Point mutations in a minibinder designed against Alkalibaculum RecO

The target was the DNA repair protein RecO from Alkalibaculum.

Target sequence: MEKVSGVVIKRTDLSDNDVIVTIFTKEKGKIQAIAKGAKKPKSQYTGTTQLFCYSNFVYYPGKSLGYLSQSELIESFYKLRNSLEKLYSATYIIEMINATFLESEKDERILSLLLHTLSLLASDKTRDIRTVLLSFQLKFVGFLGYVPHLNHCSRCTKEYEEYYFSKKIGGLICPKCKGNSTFERKISRNGLEILKTILYYDITKISQLIFNEELMKYLIKLMNDYIVYHIDKKLYSFEFLETI

Starting binder sequence: MKELVKRFEELLKKIKDVEMQKILKMAFDSLYEGYKNKGVEGFEDENKEEIIKQMKELNELMKKKLEELEKEEQ

Structure prediction before any mutation:
Amino acid sequence: MEKVSGVVIKRTDLSDNDVIVTIFTKEKGKIQAIAKGAKKPKSQYTGTTQLFCYSNFVYYPGKSLGYLSQSELIESFYKLRNSLEKLYSATYIIEMINATFLESEKDERILSLLLHTLSLLASDKTRDIRTVLLSFQLKFVGFLGYVPHLNHCSRCTKEYEEYYFSKKIGGLICPKCKGNSTFERKISRNGLEILKTILYYDITKISQLIFNEELMKYLIKLMNDYIVYHIDKKLYSFEFLETI
Amino acid sequence: MKELVKRFEELLKKIKDVEMQKILKMAFDSLYEGYKNKGVEGFEDENKEEIIKQMKELNELMKKKLEELEKEEQ
């Protein structure tokens, strides 16, 4: 019997009444457990095991799959369901975490980032969801050890007005040093300034910033490609998020 | 409500990528479960009319995605 607190990052049906949840926990990292009766009305698990919910759990570990025995809701983030942009941004974030971490791997910094990000996405006060998303991407990839280098060309170390971002290098490449490869994407001066701004600002403060929509979509895709390069797994929700 | 769920499931079956299906179903279920169950802890203030609106928008977005996938095959 173990006590954990965490966010439900995956929920799938097991039977007519039961579900399997994946929970990204503070104490035990990523765990999987059966919530018996979670689909029944009045179940203690009906609210606490919904996707995105942050809850306290008591569970019995198994060889590969545990059983929940108690739950207490901390925060539901129910407002994530108030728009498809919010819902699929949150879905993308939890897919990214699930794809990145193995069973029992934990990272309290990423859990804290997840909680702050879900709170901002659910908030009516957030002015632009795209800014929150890009901040999550930059901080997430940085916590994995891949902080992008944005001050000068990575090869010649000189400063330029125009750059490419190389996902292989994790940094800038000038037009003179650019090769003929698919690892490099053009980045405008304005785009680079946005990345620098978001990289250095706390996620709470950046929720009040608004940037050009098309440029933000471009940067989010650029950072998704960078993340996917390093985790070596496709993020299927991103393809759908782009259609929003 | 029953018609929205039926429409979603019809559209979902047309998506060939199994992993995409799983993600779309998971997100859809998160909308539908809150609507289905009255008095769910943490969801007491959820606006049911807004959930219905999002489910309708999701079905339209899935149609657009299917059309894009057909263009890529051509």

All structures and all effects on binding described here were computed, and none was measured.

Step 1. The mutation D45→I, in the binder loop between helices 2 and 3, was predicted to diminish binding relative to the starting design, which served as the template. The aspartate had rested against target Y78, whereas the isoleucine only grazed that ring. The branched side chain may have fitted the loop poorly, adding hydrophobic surface with little to cover it. The template was unchanged.

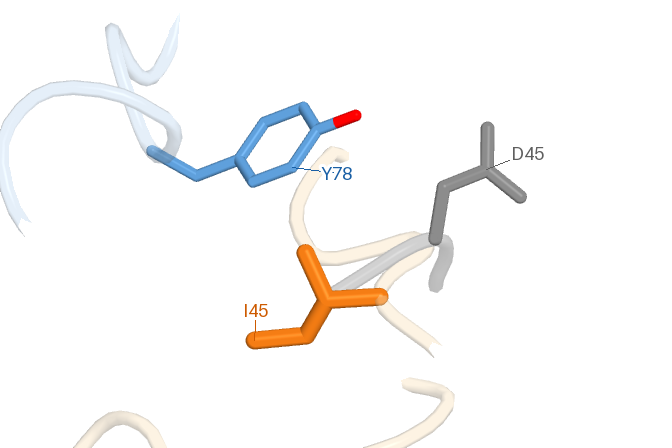
Binder mutation D45→I beside target Y78, with the old side chain in gray, the new one in orange and target residues in blue. Only one of the repeated predictions is pictured each time, with dashes for its possible hydrogen bonds; the text counts only contacts that most of the models share.

Step 2. With L31→T in helix 2, the binder was predicted to bind worse. Leucine had lain against target R81 and L87, but the shorter, more polar threonine hardly reached either. New contacts elsewhere, including binder I23 with target T91 and binder M26 with target R11, apparently did not make up for the lost nonpolar packing. The mutation was dropped.

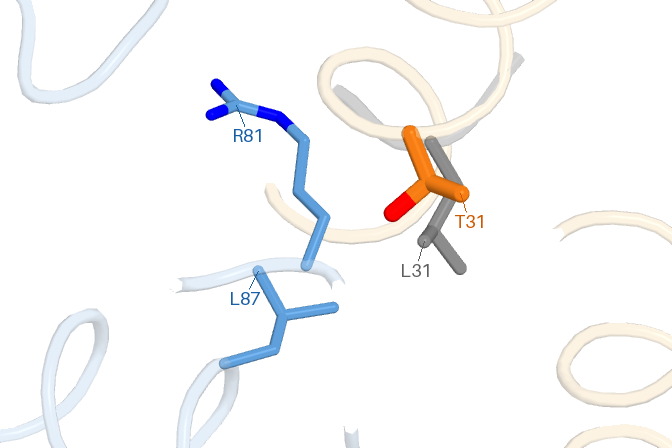
Binder mutation L31→T with target R81 and L87.

Step 3. L61→Y, in helix 3, made the design less likely to bind, by the model. Leucine had touched target F240, T243 and I244, and tyrosine kept the first two but lost I244. Its long, rigid side chain may have been too large to settle there. Binder E33 gained a salt bridge to target R11, but the mutation was not retained.

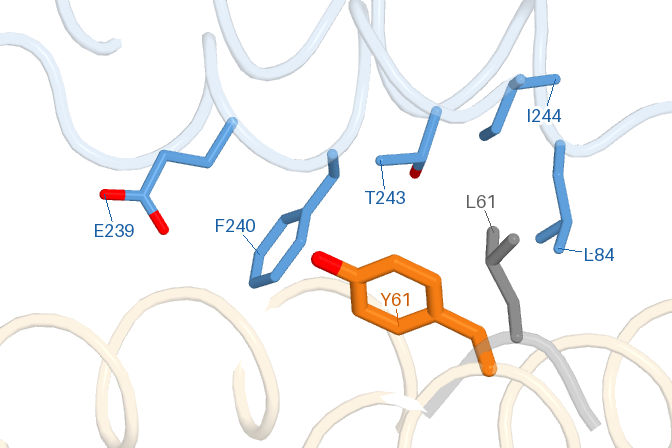
Binder mutation L61→Y with target residues including F240, T243 and I244.

Step 4. A large drop in predicted binding followed E19→L, near the start of helix 2. Both side chains lay against target Y236, and the salt bridge from binder E33 to target R11 appeared again, so the contacts did not explain the loss. The glutamate's charge or polarity may have mattered, and it stayed in the template.

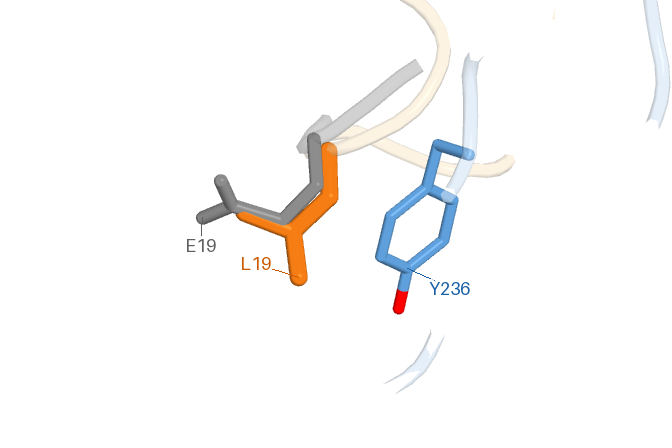
Binder mutation E19→L beside target Y236.

Step 5. S30→D, in helix 2, was predicted to diminish binding sharply. Serine had touched target L51 and formed a backbone hydrogen bond with target R81. Aspartate kept the L51 contact and replaced that bond with a salt bridge to R81. Stripping water from a carboxylate next to a leucine may have cost more than the ion pair returned. Serine was kept.

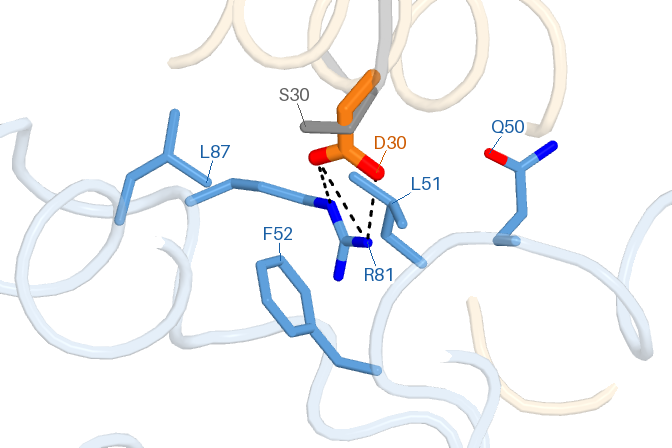
Binder mutation S30→D with target residues including L51 and R81.

Step 6. The binder carrying L58→P in helix 3 was far less likely to bind, by the model. Leucine had nestled among target L84, Y88 and F240. The mutant adopted a different pose, with the proline against target L113 and H116. Proline lacks the amide hydrogen that a helix needs, so it probably distorted helix 3 as well as removing a hydrophobic anchor. The mutation was discarded.

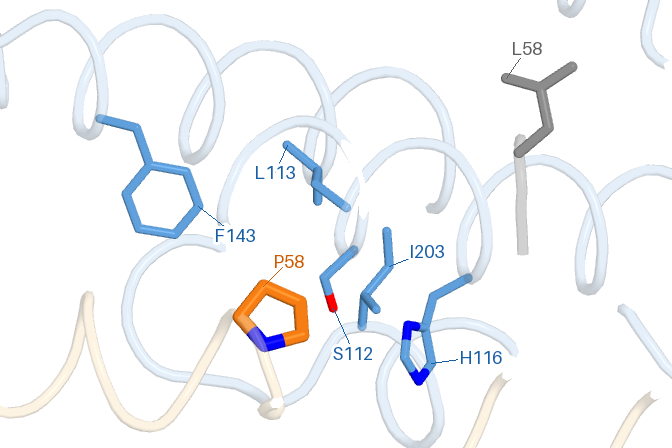
Binder mutation L58→P, with the old binder overlaid on the new pose and target residues including L113 and H116.

Step 7. S30→W, in helix 2, left predicted binding about the same. Tryptophan preserved serine's contacts with target L51 and R81, hydrogen-bonded to the L51 backbone, and reached target F52, L80 and L87. The site thus seemed to accept a large neutral side chain more readily than a small acidic one. Contacts elsewhere were both gained and lost, the losses being binder F43 with target C53 and binder D45 with target Y78, which may have offset the added packing. The template stood.

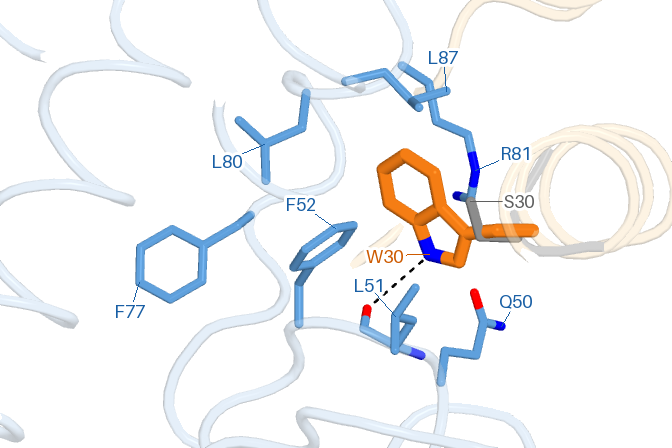
Binder mutation S30→W with target residues including L51, F52, L80, R81 and L87.

Step 8. N37→Q, late in helix 2, had little effect on predicted binding. Asparagine had rested on target T46, while the longer glutamine only brushed T46 and Q50. Since loosening this contact cost little, it probably contributed little. The mutation was not carried forward.

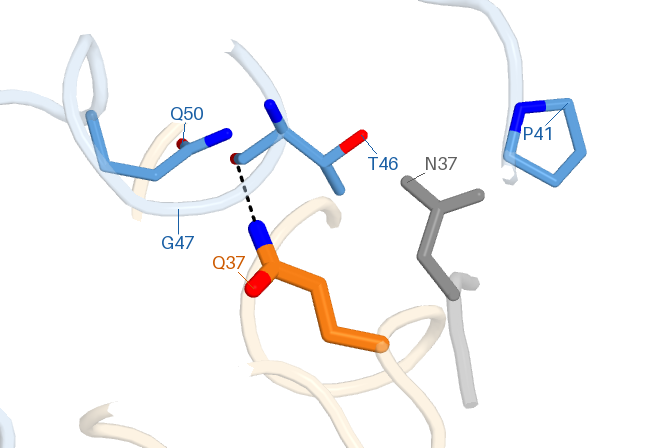
Binder mutation N37→Q with target residues including T46 and Q50.

Step 9. With A27→R in helix 2, the design was predicted to bind much worse. Alanine had sat against target L87 and Y88. Arginine kept Y88, left L87, and stretched out to hydrogen-bond with target T91 and the S237 backbone, while binder I23 lost contact with target E95. A long, charged side chain probably crowded a hydrophobic spot that had suited a methyl group. Alanine remained.

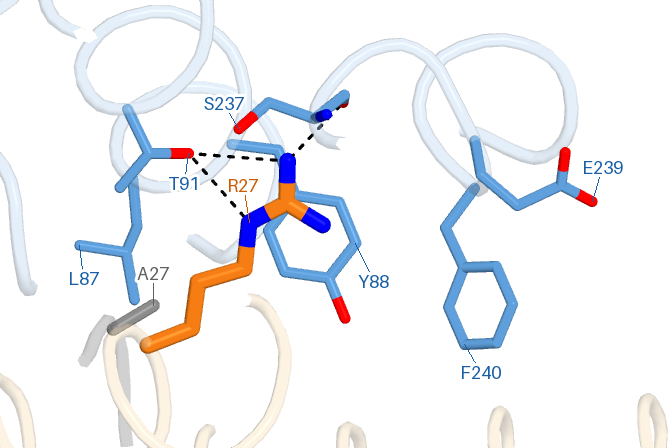
Binder mutation A27→R with target residues including L87, Y88, T91 and S237.

Step 10. Q54→R, in helix 3, was predicted to diminish binding. Glutamine had hydrogen-bonded to the backbone of target N82 and L84 and lain against N82 and S83. Arginine kept the N82 bond and the S83 contact but lost the L84 bond, and binder L58 parted from target Y88. Glutamine's amide can both donate and accept hydrogen bonds, which may have matched this backbone better than arginine's donor-only group. The template was unchanged.

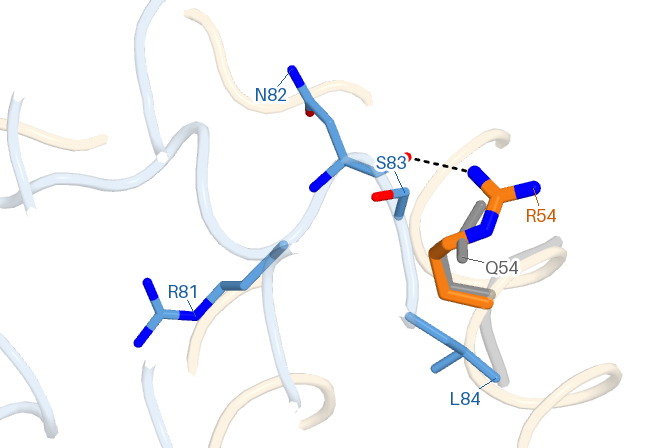
Binder mutation Q54→R with target R81, N82, S83 and L84.

Step 11. Replacing a phenylalanine in the binder loop, F43→D, was predicted to diminish binding severely. The ring had been surrounded by target G47, Q50, C53, S76, Y78 and R81, whereas aspartate found no lasting partner. Binder V40, G42 and D45 also lost their respective contacts with target T46, S76 and Y78, although binder N47 now touched Y78. This suggested that the ring had anchored the whole loop, and F43 was kept.

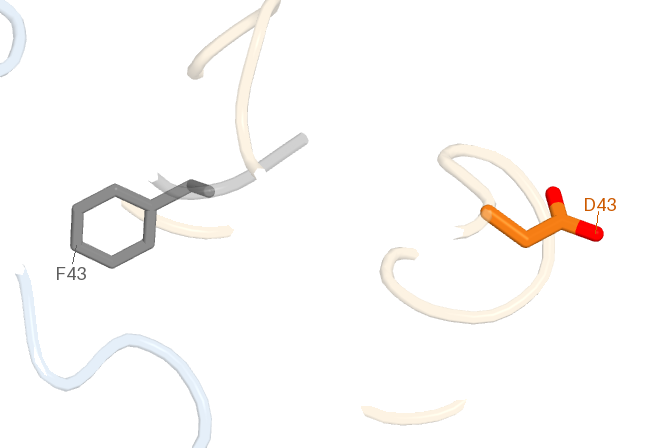
Binder mutation F43→D, with the old binder overlaid on the new pose and no target residue near enough to be drawn.

Step 12. E19→Y, in helix 2, made the binder much less likely to bind, by the model. Tyrosine lay against target Y236 just as glutamate had, so the contacts again offered no explanation. Together with the leucine of step 4, the result suggested a preference for a charged or strongly polar side chain here. The mutation was dropped.

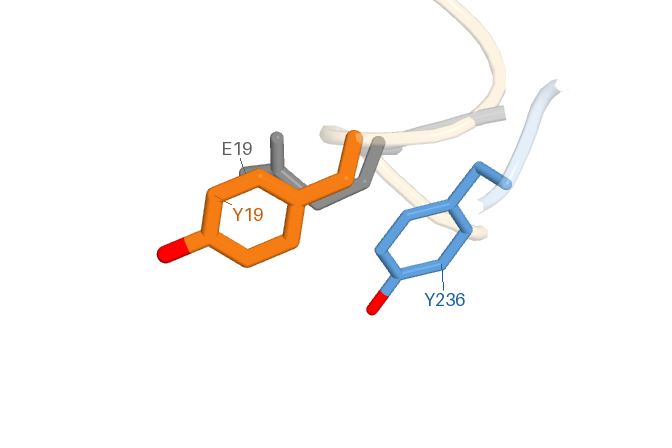
Binder mutation E19→Y beside target Y236.

Step 13. L31→E, in helix 2, was predicted to bind far worse than the template. Of leucine's partners, glutamate kept target L87 but lost target R81, forming no salt bridge despite their opposite charges. Along with the threonine of step 2, this pointed to a need for nonpolar bulk, with a charge beside L87 apparently especially costly. Leucine was retained.

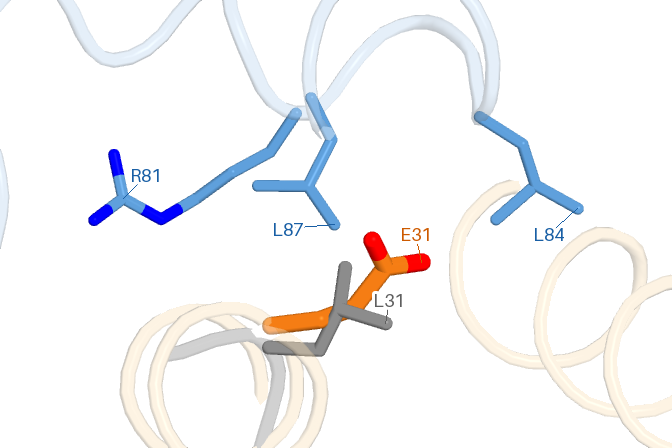
Binder mutation L31→E with target R81, L84 and L87.

Step 14. Predicted binding was essentially unchanged by E50→N in helix 3. Glutamate had leaned on target N82, and asparagine instead hydrogen-bonded to its backbone. The salt bridge between binder E33 and target R11 also formed. Such polar contacts may have done little more than replace bonds to water. The template stayed as it was.

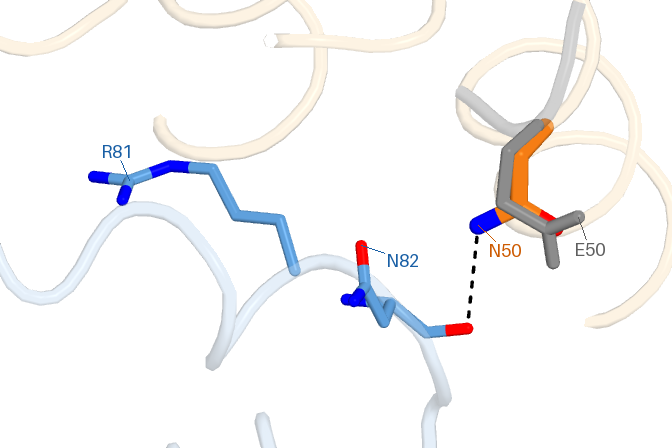
Binder mutation E50→N with target R81 and N82.

Step 15. With D17→W, in the loop before helix 2, the design was about as likely to bind as the template, by the model. Aspartate had touched target Y236, and tryptophan extended this contact to target K234 and E239. These charged neighbours probably offered the indole little hydrophobic shelter. The mutation was not adopted.

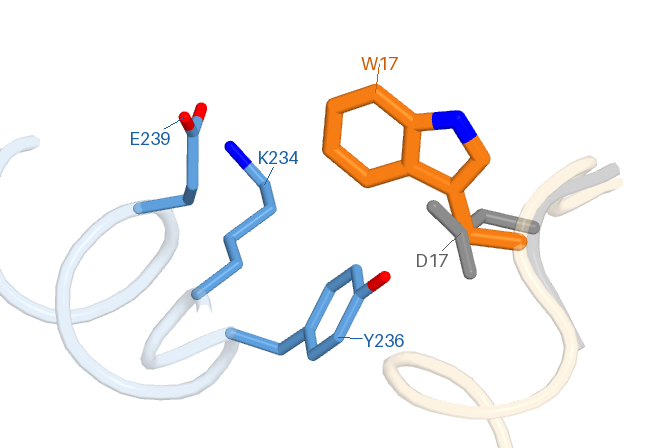
Binder mutation D17→W with target K234, Y236 and E239.

Step 16. E46→Q, in the loop between helices 2 and 3, was predicted to boost binding. Glutamate had touched only target Y78. Glutamine kept that contact, lay against target R81 and hydrogen-bonded to target N82, perhaps because a neutral amide enters an interface more easily and can also donate a hydrogen bond. Binder E33 again formed its salt bridge with target R11, but this had also appeared in variants that fared worse and was unlikely to explain the gain alone. The mutant became the template.

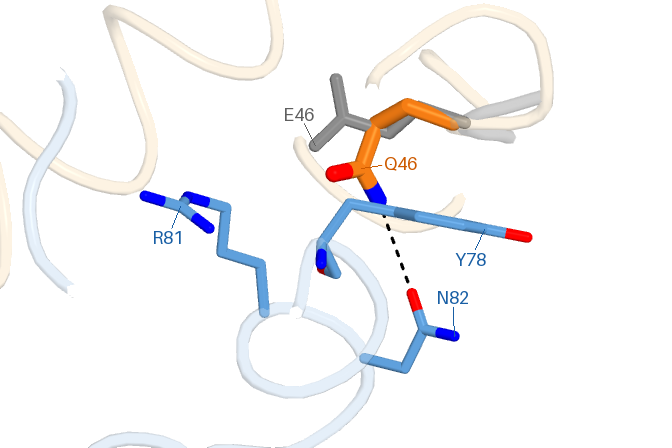
Binder mutation E46→Q with target Y78, R81 and N82.

Step 17. Adding L61→H to helix 3 gave a design predicted to bind better than the E46→Q template. Histidine kept leucine's contacts with target F240 and I244, reached target Y88, and hydrogen-bonded to both Y88 and T243. Binder A27 and L58 lost contact with Y88, and binder S30 lost a hydrogen bond to target R81, though its backbone bond remained. Unlike the tyrosine of step 3, the compact imidazole seemed able to engage the nearby hydroxyl groups without giving up I244. The mutation was kept.

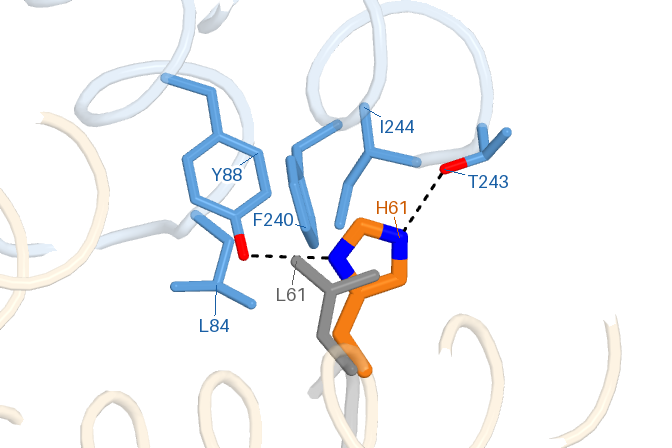
Binder mutation L61→H with target residues including Y88, F240, T243 and I244.

The best design overall carried E46→Q and L61→H. It was predicted to bind better than the starting design, and its interface was modelled with confidence.

Final binder sequence: MKELVKRFEELLKKIKDVEMQKILKMAFDSLYEGYKNKGVEGFEDQNKEEIIKQMKELNEHMKKKLEELEKEEQ

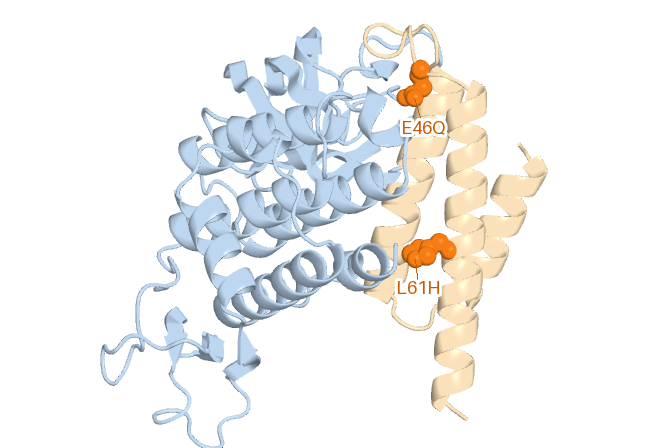
The final complex, with the target in pale blue, the binder in pale orange and the side chains that differ from the start as orange spheres.

For this target, the predictions favored nonpolar anchors at several binder positions: an aromatic ring at 43 among target Q50, Y78 and R81, leucine at 31 against target R81 and L87, and leucine at 58 beside target L84. Position 27, facing target L87, was better served by alanine than by arginine. Around these anchors, the predictions favored neutral hydrogen-bonding side chains: glutamine at 46 and 54 for target N82 and the adjoining backbone, and histidine at 61 for target Y88 and T243. Glutamate was preferred at 19, for reasons the contacts did not reveal, while positions 17, 37 and 50 tolerated the replacements tried, and 30 accepted serine or tryptophan.

The predictions argued against introducing charges at binder positions 27, 30, 31 and 43, shortening the side chain at 31, and placing proline within helix 3. They also disfavored leucine or tyrosine at 19, isoleucine at 45, arginine at 54 and tyrosine at 61. Extra contacts or a new salt bridge were not enough by themselves, and the predicted gains came where a neutral polar group added hydrogen bonds while the side chain kept its existing partners.